A nanobody against a bacterial KTSC domain-containing protein

The starting design is a nanobody that sits against its target, a bacterial KTSC domain-containing protein, mainly through framework residues, with contributions from the CDR2 and CDR3 loops. All structures and binding effects described here come from computation, not measurement.

Target sequence: MNHHPVKSSRIASVGYDETSSTLEIRFHRTGTLQYLGVPSRIFRDFLVVVSKGRFYDGVIKGKFPEQKPNSR

Starting design: EVQLVESGGGLVQPGGSLRLSCAASGFSMSDSSISWVRQAPGKGLEWIGRIEEGGYTQYNPSLKSLVTISRDNSKNTLYLQMNSLRAEDTATYYCATNNLLSPDGSKMYWGQGTTVTVSS

Here is the predicted structure of the unmutated complex.
Amino acid sequence: MNHHPVKSSRIASVGYDETSSTLEIRFHRTGTLQYLGVPSRIFRDFLVVVSKGRFYDGVIKGKFPEQKPNSR
Amino acid sequence: EVQLVESGGGLVQPGGSLRLSCAASGFSMSDSSISWVRQAPGKGLEWIGRIEEGGYTQYNPSLKSLVTISRDNSKNTLYLQMNSLRAEDTATYYCATNNLLSPDGSKMYWGQGTTVTVSS
């Protein structure tokens, strides 16, 4: 999926697949995670918020099932 | 002590229907967001849908016409109704909820799953 670079000390880029409602987040230091069942509105909000890390902690982290992108 | 137990899986013919259950203990379903997720053999996880605290449901767009999620708060149980089943619906089906008791862990609680096999 296509990724959008973001300005954040923790988050390098964010991608979204509308056909599966999958949000993908590439972190600078800890790799990439997928979040399942994320509404497209939350992805759009993520792109425009000032603090990507605070948004992630408050809206994404622990709110949706997660997996690594290479899960076969 | 949060626990989720799925049941209702089994062998079903293509075109058939099945209702899965997810019984919860250690927390109240009315206070939680709970998802159904499945994993076909050799594949990654696929989100099916979610019911939120207020009863609002959301579905994977690809599955929306085939599934219905409902909840019985008096039994603290979540249901997944599946219709028009096909071989590609063969998977282990899980329910999963936010970790309301350990928010620091950023951990979801998962059931052990119930297996559905769609085969003629």
């Amino acid at each position: 999926m296509n990724h959008h670079p973001v300005k954040s000390s923790r988050i390098a880029s964010v991608g979204y697949d509308e056909t599966s409602s999958t949000l993908e987040i590439r972190f600078h230091r800890t790799g990439t995670l997928q979040y399942l069942g994320v509404p497209s509105r939350i992805f759009r909000d993520f792109l425009v918020v000032v603090s990507k890390g605070r948004f992630y902690d408050g809206v994404i982290k622990g709110k949706f099932p997660e997996q690594k992108p290479n899960s076969r | 002590e949060v626990q989720l137990v799925e049941s209702g899986g089994g062998l079903v013919q293509p075109g058939g229907s099945l209702r899965l259950s997810c019984a919860a203990s250690g927390f109240s379903m009315s206070d939680s967001s709970i998802s159904w997720v499945r994993q076909a053999p050799g594949k990654g996880l696929e989100w099916i849908g979610r019911i939120e605290e207020g009863g609002y449901t959301q579905y994977n767009p690809s599955l929306k016409s085939l599934v219905t999620i409902s909840r019985d708060n008096s039994k603290n149980t979540l249901y997944l109704q599946m219709n028009s089943l096909r071989a590609e619906d063969t998977a282990t089906y899980y329910c999963a909820t936010n970790n309301l008791l350990s928010p620091d862990g950023s951990k979801m609680y998962w059931g052990q799953g119930t297996t559905v096999t769609v085969s003629s």

Numbering is sequential along each chain and follows no antibody scheme. In the binder's framework, Val37 and Trp110 rest against target Pro65, Trp47 lies over target Ser21, Leu36 and Gly37, and Leu45 meets target Gln67 with both packing and a backbone hydrogen bond. Binder Ser62 (framework) and Arg50 (CDR2) hydrogen-bond to the backbones of target Thr19 and Gly37, respectively. In CDR3, Met108 lies against target Phe64 and Pro65.

Every edit is to the binder. Each variant is built from and compared with the reference, the best design so far, which is initially the starting design.

1. What happens with S35W in CDR1 and M108L in CDR3? Result: Predicted binding is reduced. In the reference, binder Ser35 only grazes target Pro65, while binder Met108 covers target Phe64 and Pro65. The variant cannot be placed reliably, so its contacts are unknown. Tryptophan may crowd the proline, or branched leucine may fit less well than flexible methionine.

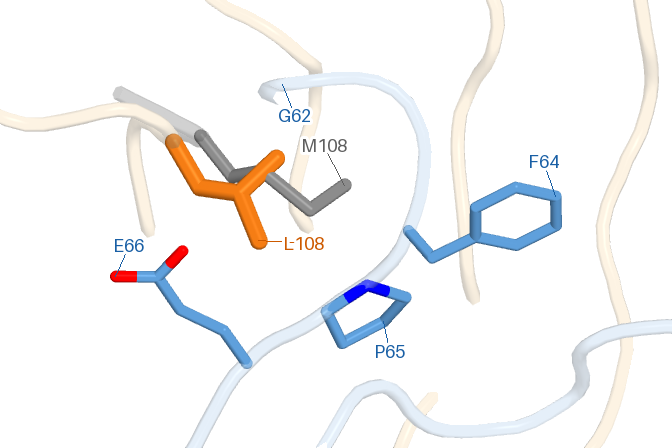
M108L is shown near target Gly62, Phe64, Pro65 and Glu66, with the old side chain gray, the new one orange and target residues blue. Only one of the repeated predictions is pictured each time, with dashes for its possible hydrogen bonds; the discussion ignores those that don't recur across predictions.

2. How does the CDR3 pair S106Y and M108I fare? Result: Predicted binding is greatly reduced. Binder Ser106 starts in faint contact with target Lys61 and Gly62, and no dependable arrangement emerges after the edits. Tyrosine adds much bulk beside that target loop. Isoleucine stays hydrophobic but branches next to the backbone, and may lack methionine's reach toward target Phe64.

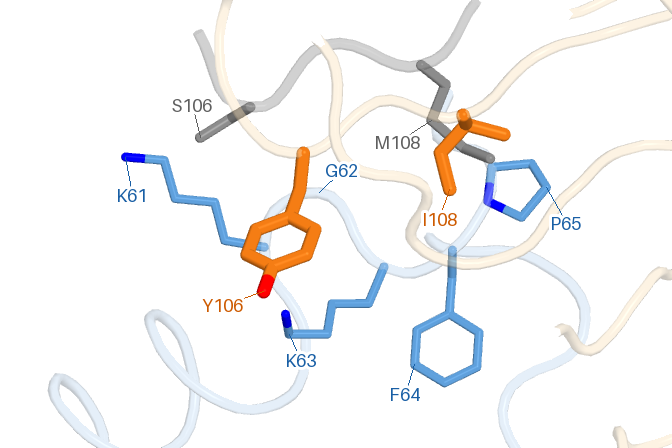
M108I and S106Y appear beside the target loop from Lys61 to Pro65.

3. What if M108I is paired with N98L, also in CDR3? Result: Again, predicted binding is sharply reduced. Binder Asn98 brushes target Gly62 and Lys63 in the reference, but where the leucine sits is uncertain. Its side chain cannot form hydrogen bonds, which may matter here. The shared M108I edit is also a suspect, although neither variant isolates it.

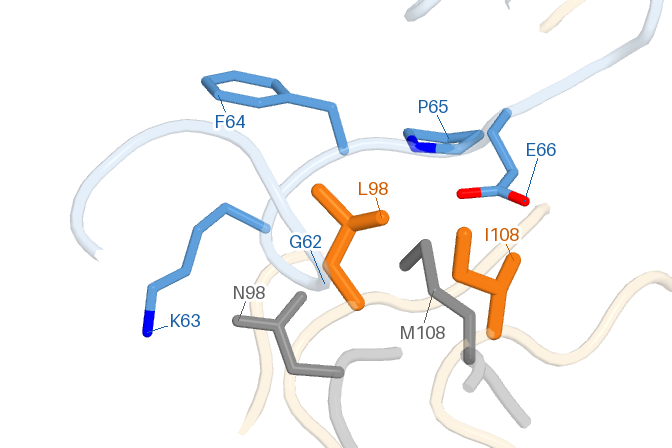
M108I and N98L are drawn with target residues Gly62 through Glu66.

4. What do N98T and M108V do together? Result: They leave predicted binding much reduced. Threonine keeps a polar group at the position near target Gly62 and Lys63, while valine shortens the side chain that lies on target Phe64 and Pro65. Lost hydrophobic contact is a plausible cause, but there is no trustworthy model of the complex to confirm it.

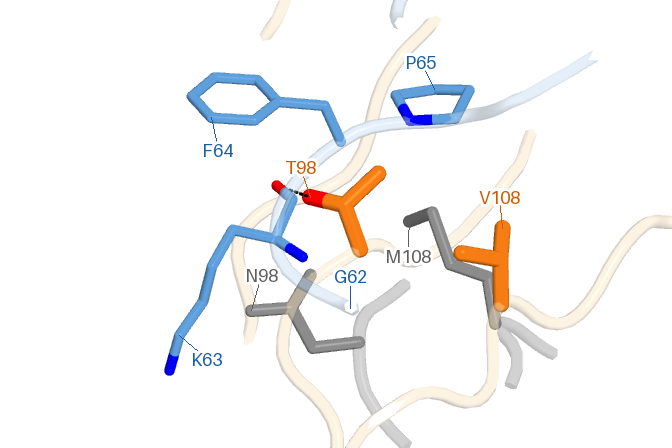
N98T and M108V are shown with target Gly62, Lys63, Phe64 and Pro65.

5. What is the effect of I34T in CDR1 with N98S? Result: Predicted binding is improved, and this variant becomes the reference. Where binder Asn98 only skims the target, Ser98 settles against target Lys63 and hydrogen-bonds to its backbone. A small polar side chain may let the loops approach more closely. Binder position 34 has no lasting target contact before or after, though an indirect contribution remains possible.

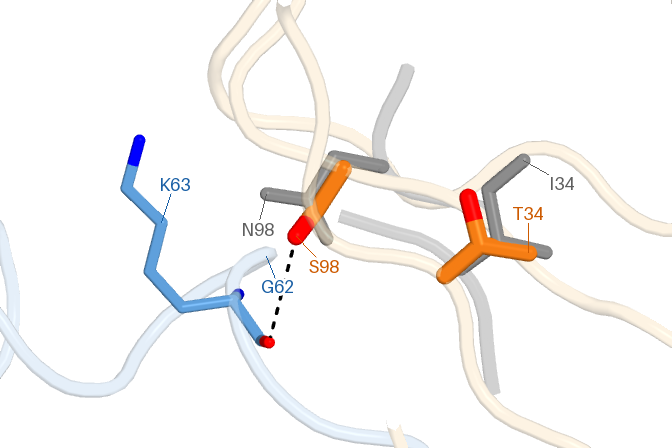
N98S and I34T are drawn with target Gly62 and Lys63.

6. How does the new reference respond to S35G and R50Y? Result: Predicted binding is strongly reduced. In this reference, binder Arg50 both hydrogen-bonds to the backbone of target Gly37 and leans on target Phe64. The variant's placement is unresolved. A rigid tyrosine may be unable to fill both roles, and glycine removes the small side chain near target Pro65 while perhaps loosening the binder's backbone.

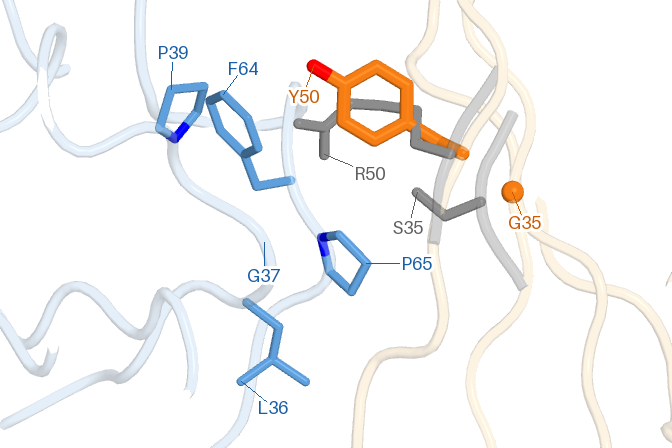
R50Y and S35G are laid onto the reference pose near target Leu36, Gly37, Pro39, Phe64 and Pro65.

7. What follows from S28I in CDR1 with M108V? Result: Predicted binding is reduced by a wide margin. Binder Met108 spans target Gly62, Phe64 and Pro65 in the reference, whereas Val108 reaches only the proline. Binder Ala96 gains contact with that proline as binder Val37 loses it. Since binder position 28 has no steady contact in either form, the shorter side chain at 108 is the likelier cause.

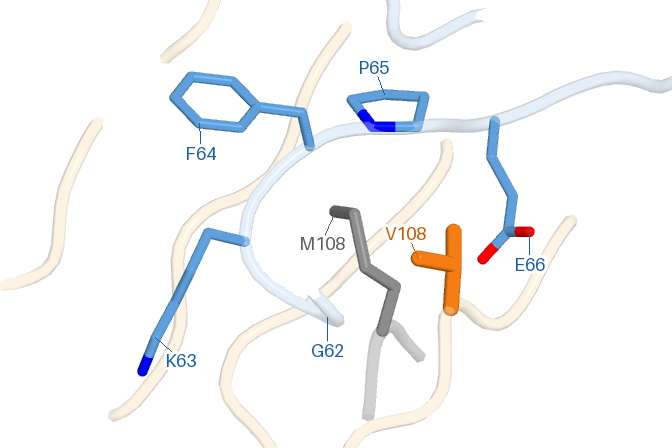
M108V is shown against target residues Gly62 through Glu66.

8. Where do S33W in CDR1 and L101I in CDR3 lead? Result: This variant has reduced predicted binding. Unlike the serine it replaces, binder Trp33 reaches target Phe64, but binder Arg50 loses its contact with the same ring. Neither side chain at binder position 101 engages the target steadily. The tryptophan may displace an interaction more useful than the one it adds.

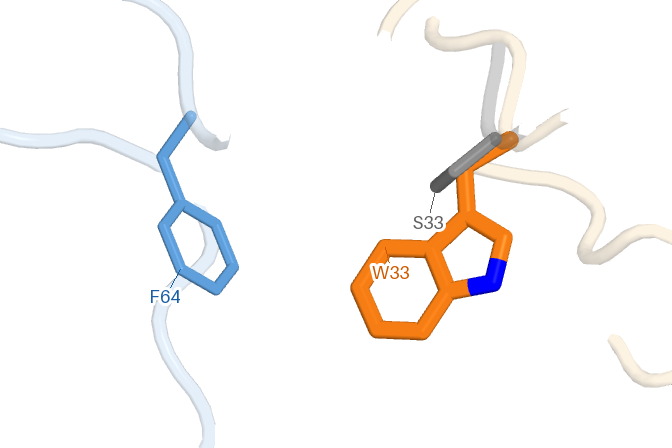
S33W is drawn beside target Phe64.

9. What happens with S106Q and M108H? Result: Predicted binding is greatly reduced. Glutamine lengthens a binder side chain that lightly touches target Lys61 and Gly62, and histidine replaces the methionine lying across target Gly62, Phe64 and Pro65. The new contacts cannot be assigned, but a polar, rigid ring may be a poor match for this largely nonpolar patch.

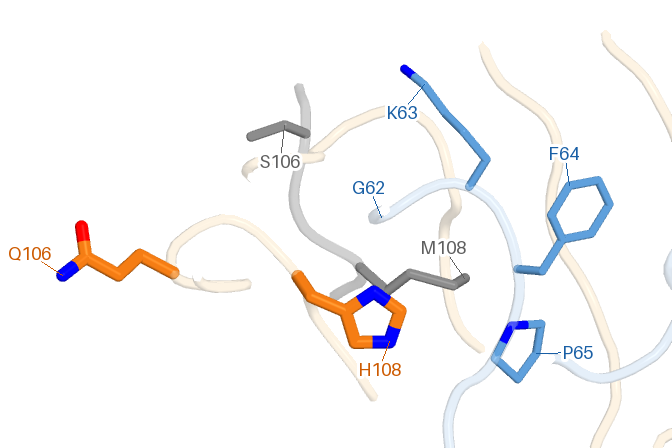
M108H and S106Q are overlaid on the reference pose beside target Gly62 through Pro65.

10. How do R50L and the CDR3 edit K107V perform? Result: Together they leave predicted binding heavily reduced, with no well-defined bound position. Leucine is hydrophobic enough to suit target Phe64, but its side chain cannot donate arginine's hydrogen bond to target Gly37. Binder Lys107 only grazes target Gly62, so the loss of arginine seems the likelier explanation.

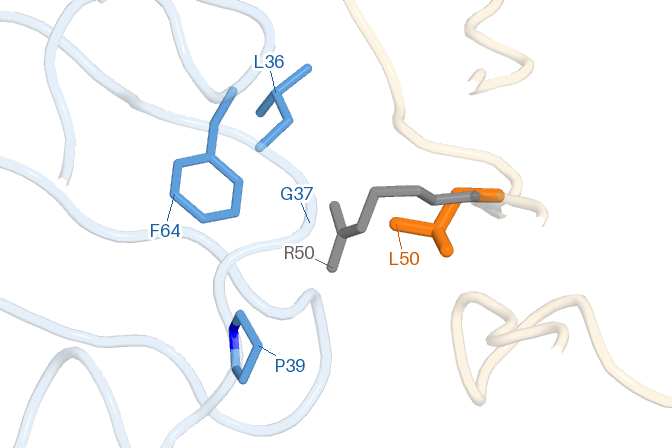
R50L is shown with target Leu36, Gly37, Pro39 and Phe64.

11. What comes of S35N with K107I? Result: Predicted binding is essentially unchanged, and the reference stays. Binder Asn35 sits more fully against target Pro65 than serine does, while binder Ile107 gives up lysine's marginal contact with target Gly62. The effects may cancel, or both may be too small to matter.

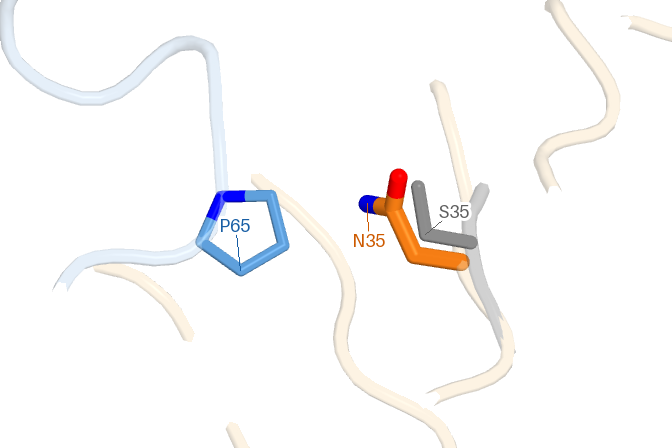
S35N appears next to target Pro65.

12. What about S35I with M108Q? Result: Predicted binding is sharply reduced, and the variant's contacts are uncertain. Glutamine is about as long as methionine, but its polar amide may be costly to bury against target Phe64 and Pro65. Isoleucine could also crowd that proline, which binder Ser35 only brushes.

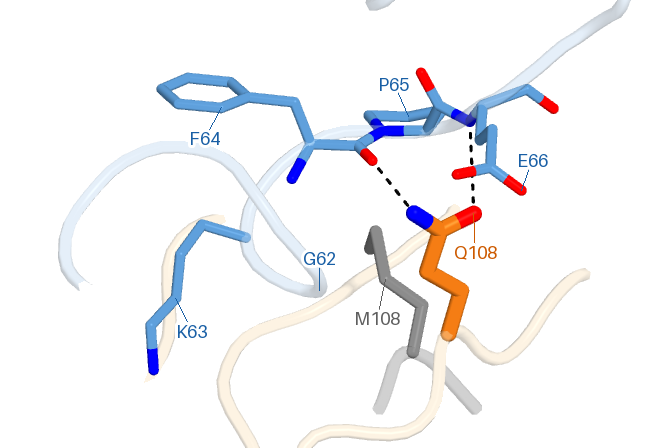
M108Q is drawn with target residues Gly62 through Glu66.

13. How does the design respond to R50K and K107F? Result: Its predicted binding is much reduced, and no reliable complex emerges. Lysine keeps the positive charge but lacks arginine's flat guanidinium group, which may be what allows simultaneous bonding to target Gly37 and contact with target Phe64. The new phenylalanine, at a position that skims target Gly62, could contribute too.

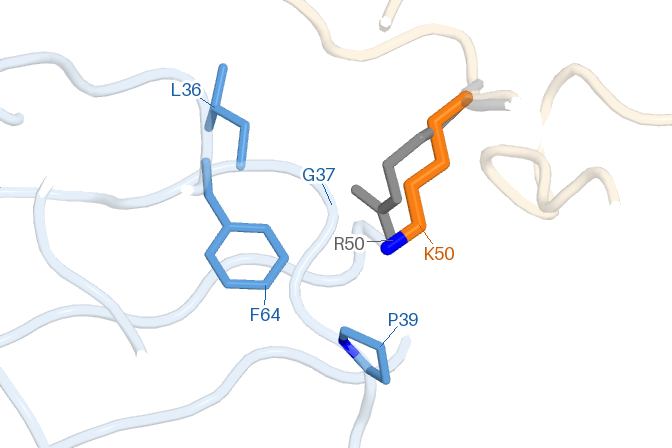
R50K is laid onto the reference pose near target Leu36, Gly37, Pro39 and Phe64.

14. What do the CDR3 edits N99L and S102A bring? Result: Predicted binding is improved, and both edits join the reference. Binder Leu99 loses asparagine's faint contact with target Lys63, and binder position 102 has no steady contact either way. Nearby, however, binder Ser98 gains a hydrogen bond to the backbone of target Gly62, and binder Met108 extends onto target Lys63. The edits may help by adjusting the shape of CDR3.

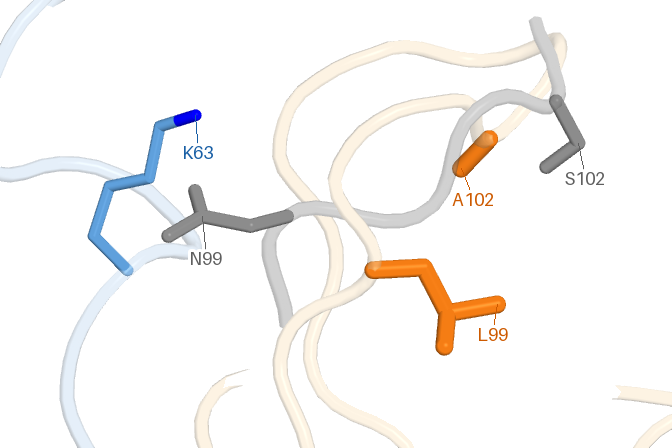
N99L and S102A are shown with target Lys63.

15. What is the outcome of G54D in CDR2 with M108T? Result: Predicted binding is strongly reduced. Binder Met108 now lies along target Gly62 through Pro65, a stretch that short, polar threonine is unlikely to cover. Binder Gly54 makes no lasting contact, although replacing it could alter CDR2. The variant's placement is too uncertain to show either effect.

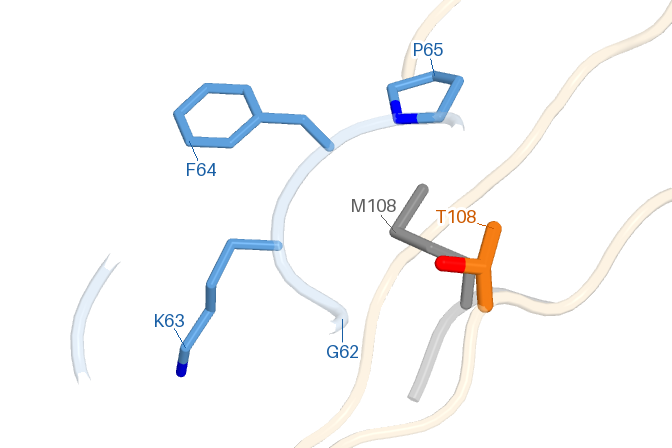
M108T is overlaid on the reference pose beside target Gly62, Lys63, Phe64 and Pro65.

16. How does S33A fare with the CDR3 edit D104G? Result: The pair gives improved predicted binding and is carried into the reference. Neither position contacts the target steadily before or after, so the contacts do not explain the gain. Removing a negative charge or changing loop flexibility might help indirectly.

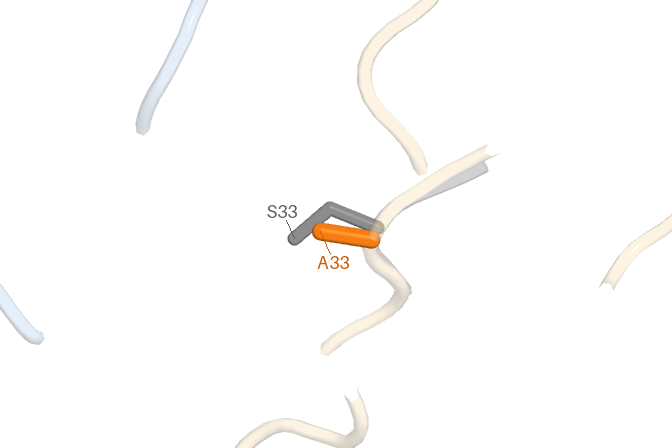
S33A is shown with no target residue close enough to draw.

17. What happens when R50K is combined with S106K? Result: Predicted binding is greatly reduced, and the reference stays. Binder Lys50 loses arginine's hydrogen bond and only grazes target Gly37, Pro39 and Phe64. Binder Ser106 rests against target Gly62 and Lys63 in this reference, while Lys106 keeps only the latter contact, bringing like charges together. Either edit may contribute, but charge alone does not seem to reproduce arginine's role.

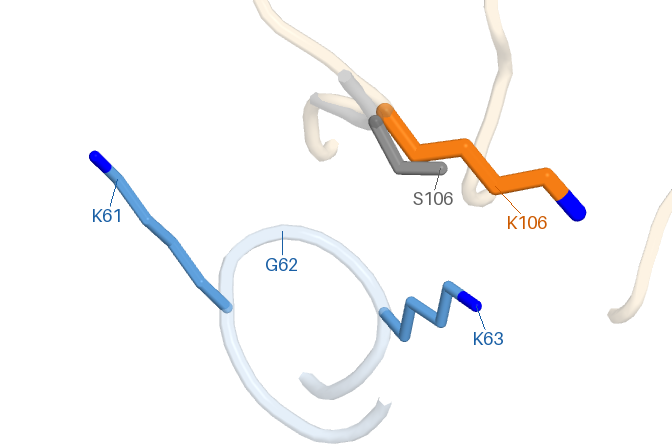
S106K is drawn beside target Lys61, Gly62 and Lys63.

The best design overall is variant 16, which carries S33A, I34T, N98S, N99L, S102A and D104G. Its predicted binding is greatly improved over the start, and its interface is modelled with moderate confidence.

Final design: EVQLVESGGGLVQPGGSLRLSCAASGFSMSDSATSWVRQAPGKGLEWIGRIEEGGYTQYNPSLKSLVTISRDNSKNTLYLQMNSLRAEDTATYYCATSLLLAPGGSKMYWGQGTTVTVSS

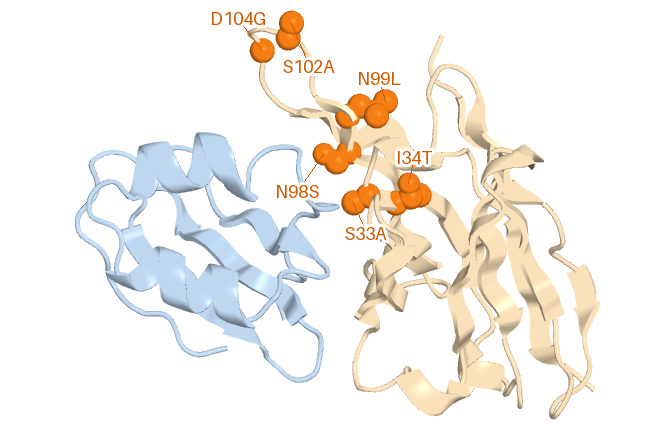
The whole final complex is shown with the target pale blue, the binder pale orange and the side chains that differ from the start as orange spheres.

The predictions favor a binder that covers the target loop from Gly62 to Pro65 and offers hydrogen bonds to exposed target backbone. At binder position 108, they favor long, flexible, nonpolar methionine, which follows that whole stretch. At binder position 50, they favor arginine, which bonds to target Gly37 while resting on target Phe64. Small serines suit binder positions 98 and 106, close to target Gly62 and Lys63. The hydrophobic framework residues Val37, Leu45, Trp47 and Trp110 complete the interface around target Ser21, Leu36, Gly37, Pro65 and Gln67, though no variant tests alternatives to them.

The predictions disfavor branched or polar replacements for binder Met108, and tyrosine, leucine or lysine in place of binder Arg50. They also suggest avoiding bulky side chains at binder positions 33, 35 and 106. Because the edits all come in pairs, these preferences are inferences, best supported at positions 50 and 108. The favored designs keep those central side chains, fit a small polar residue against the target backbone, and otherwise differ at CDR positions with little direct contact.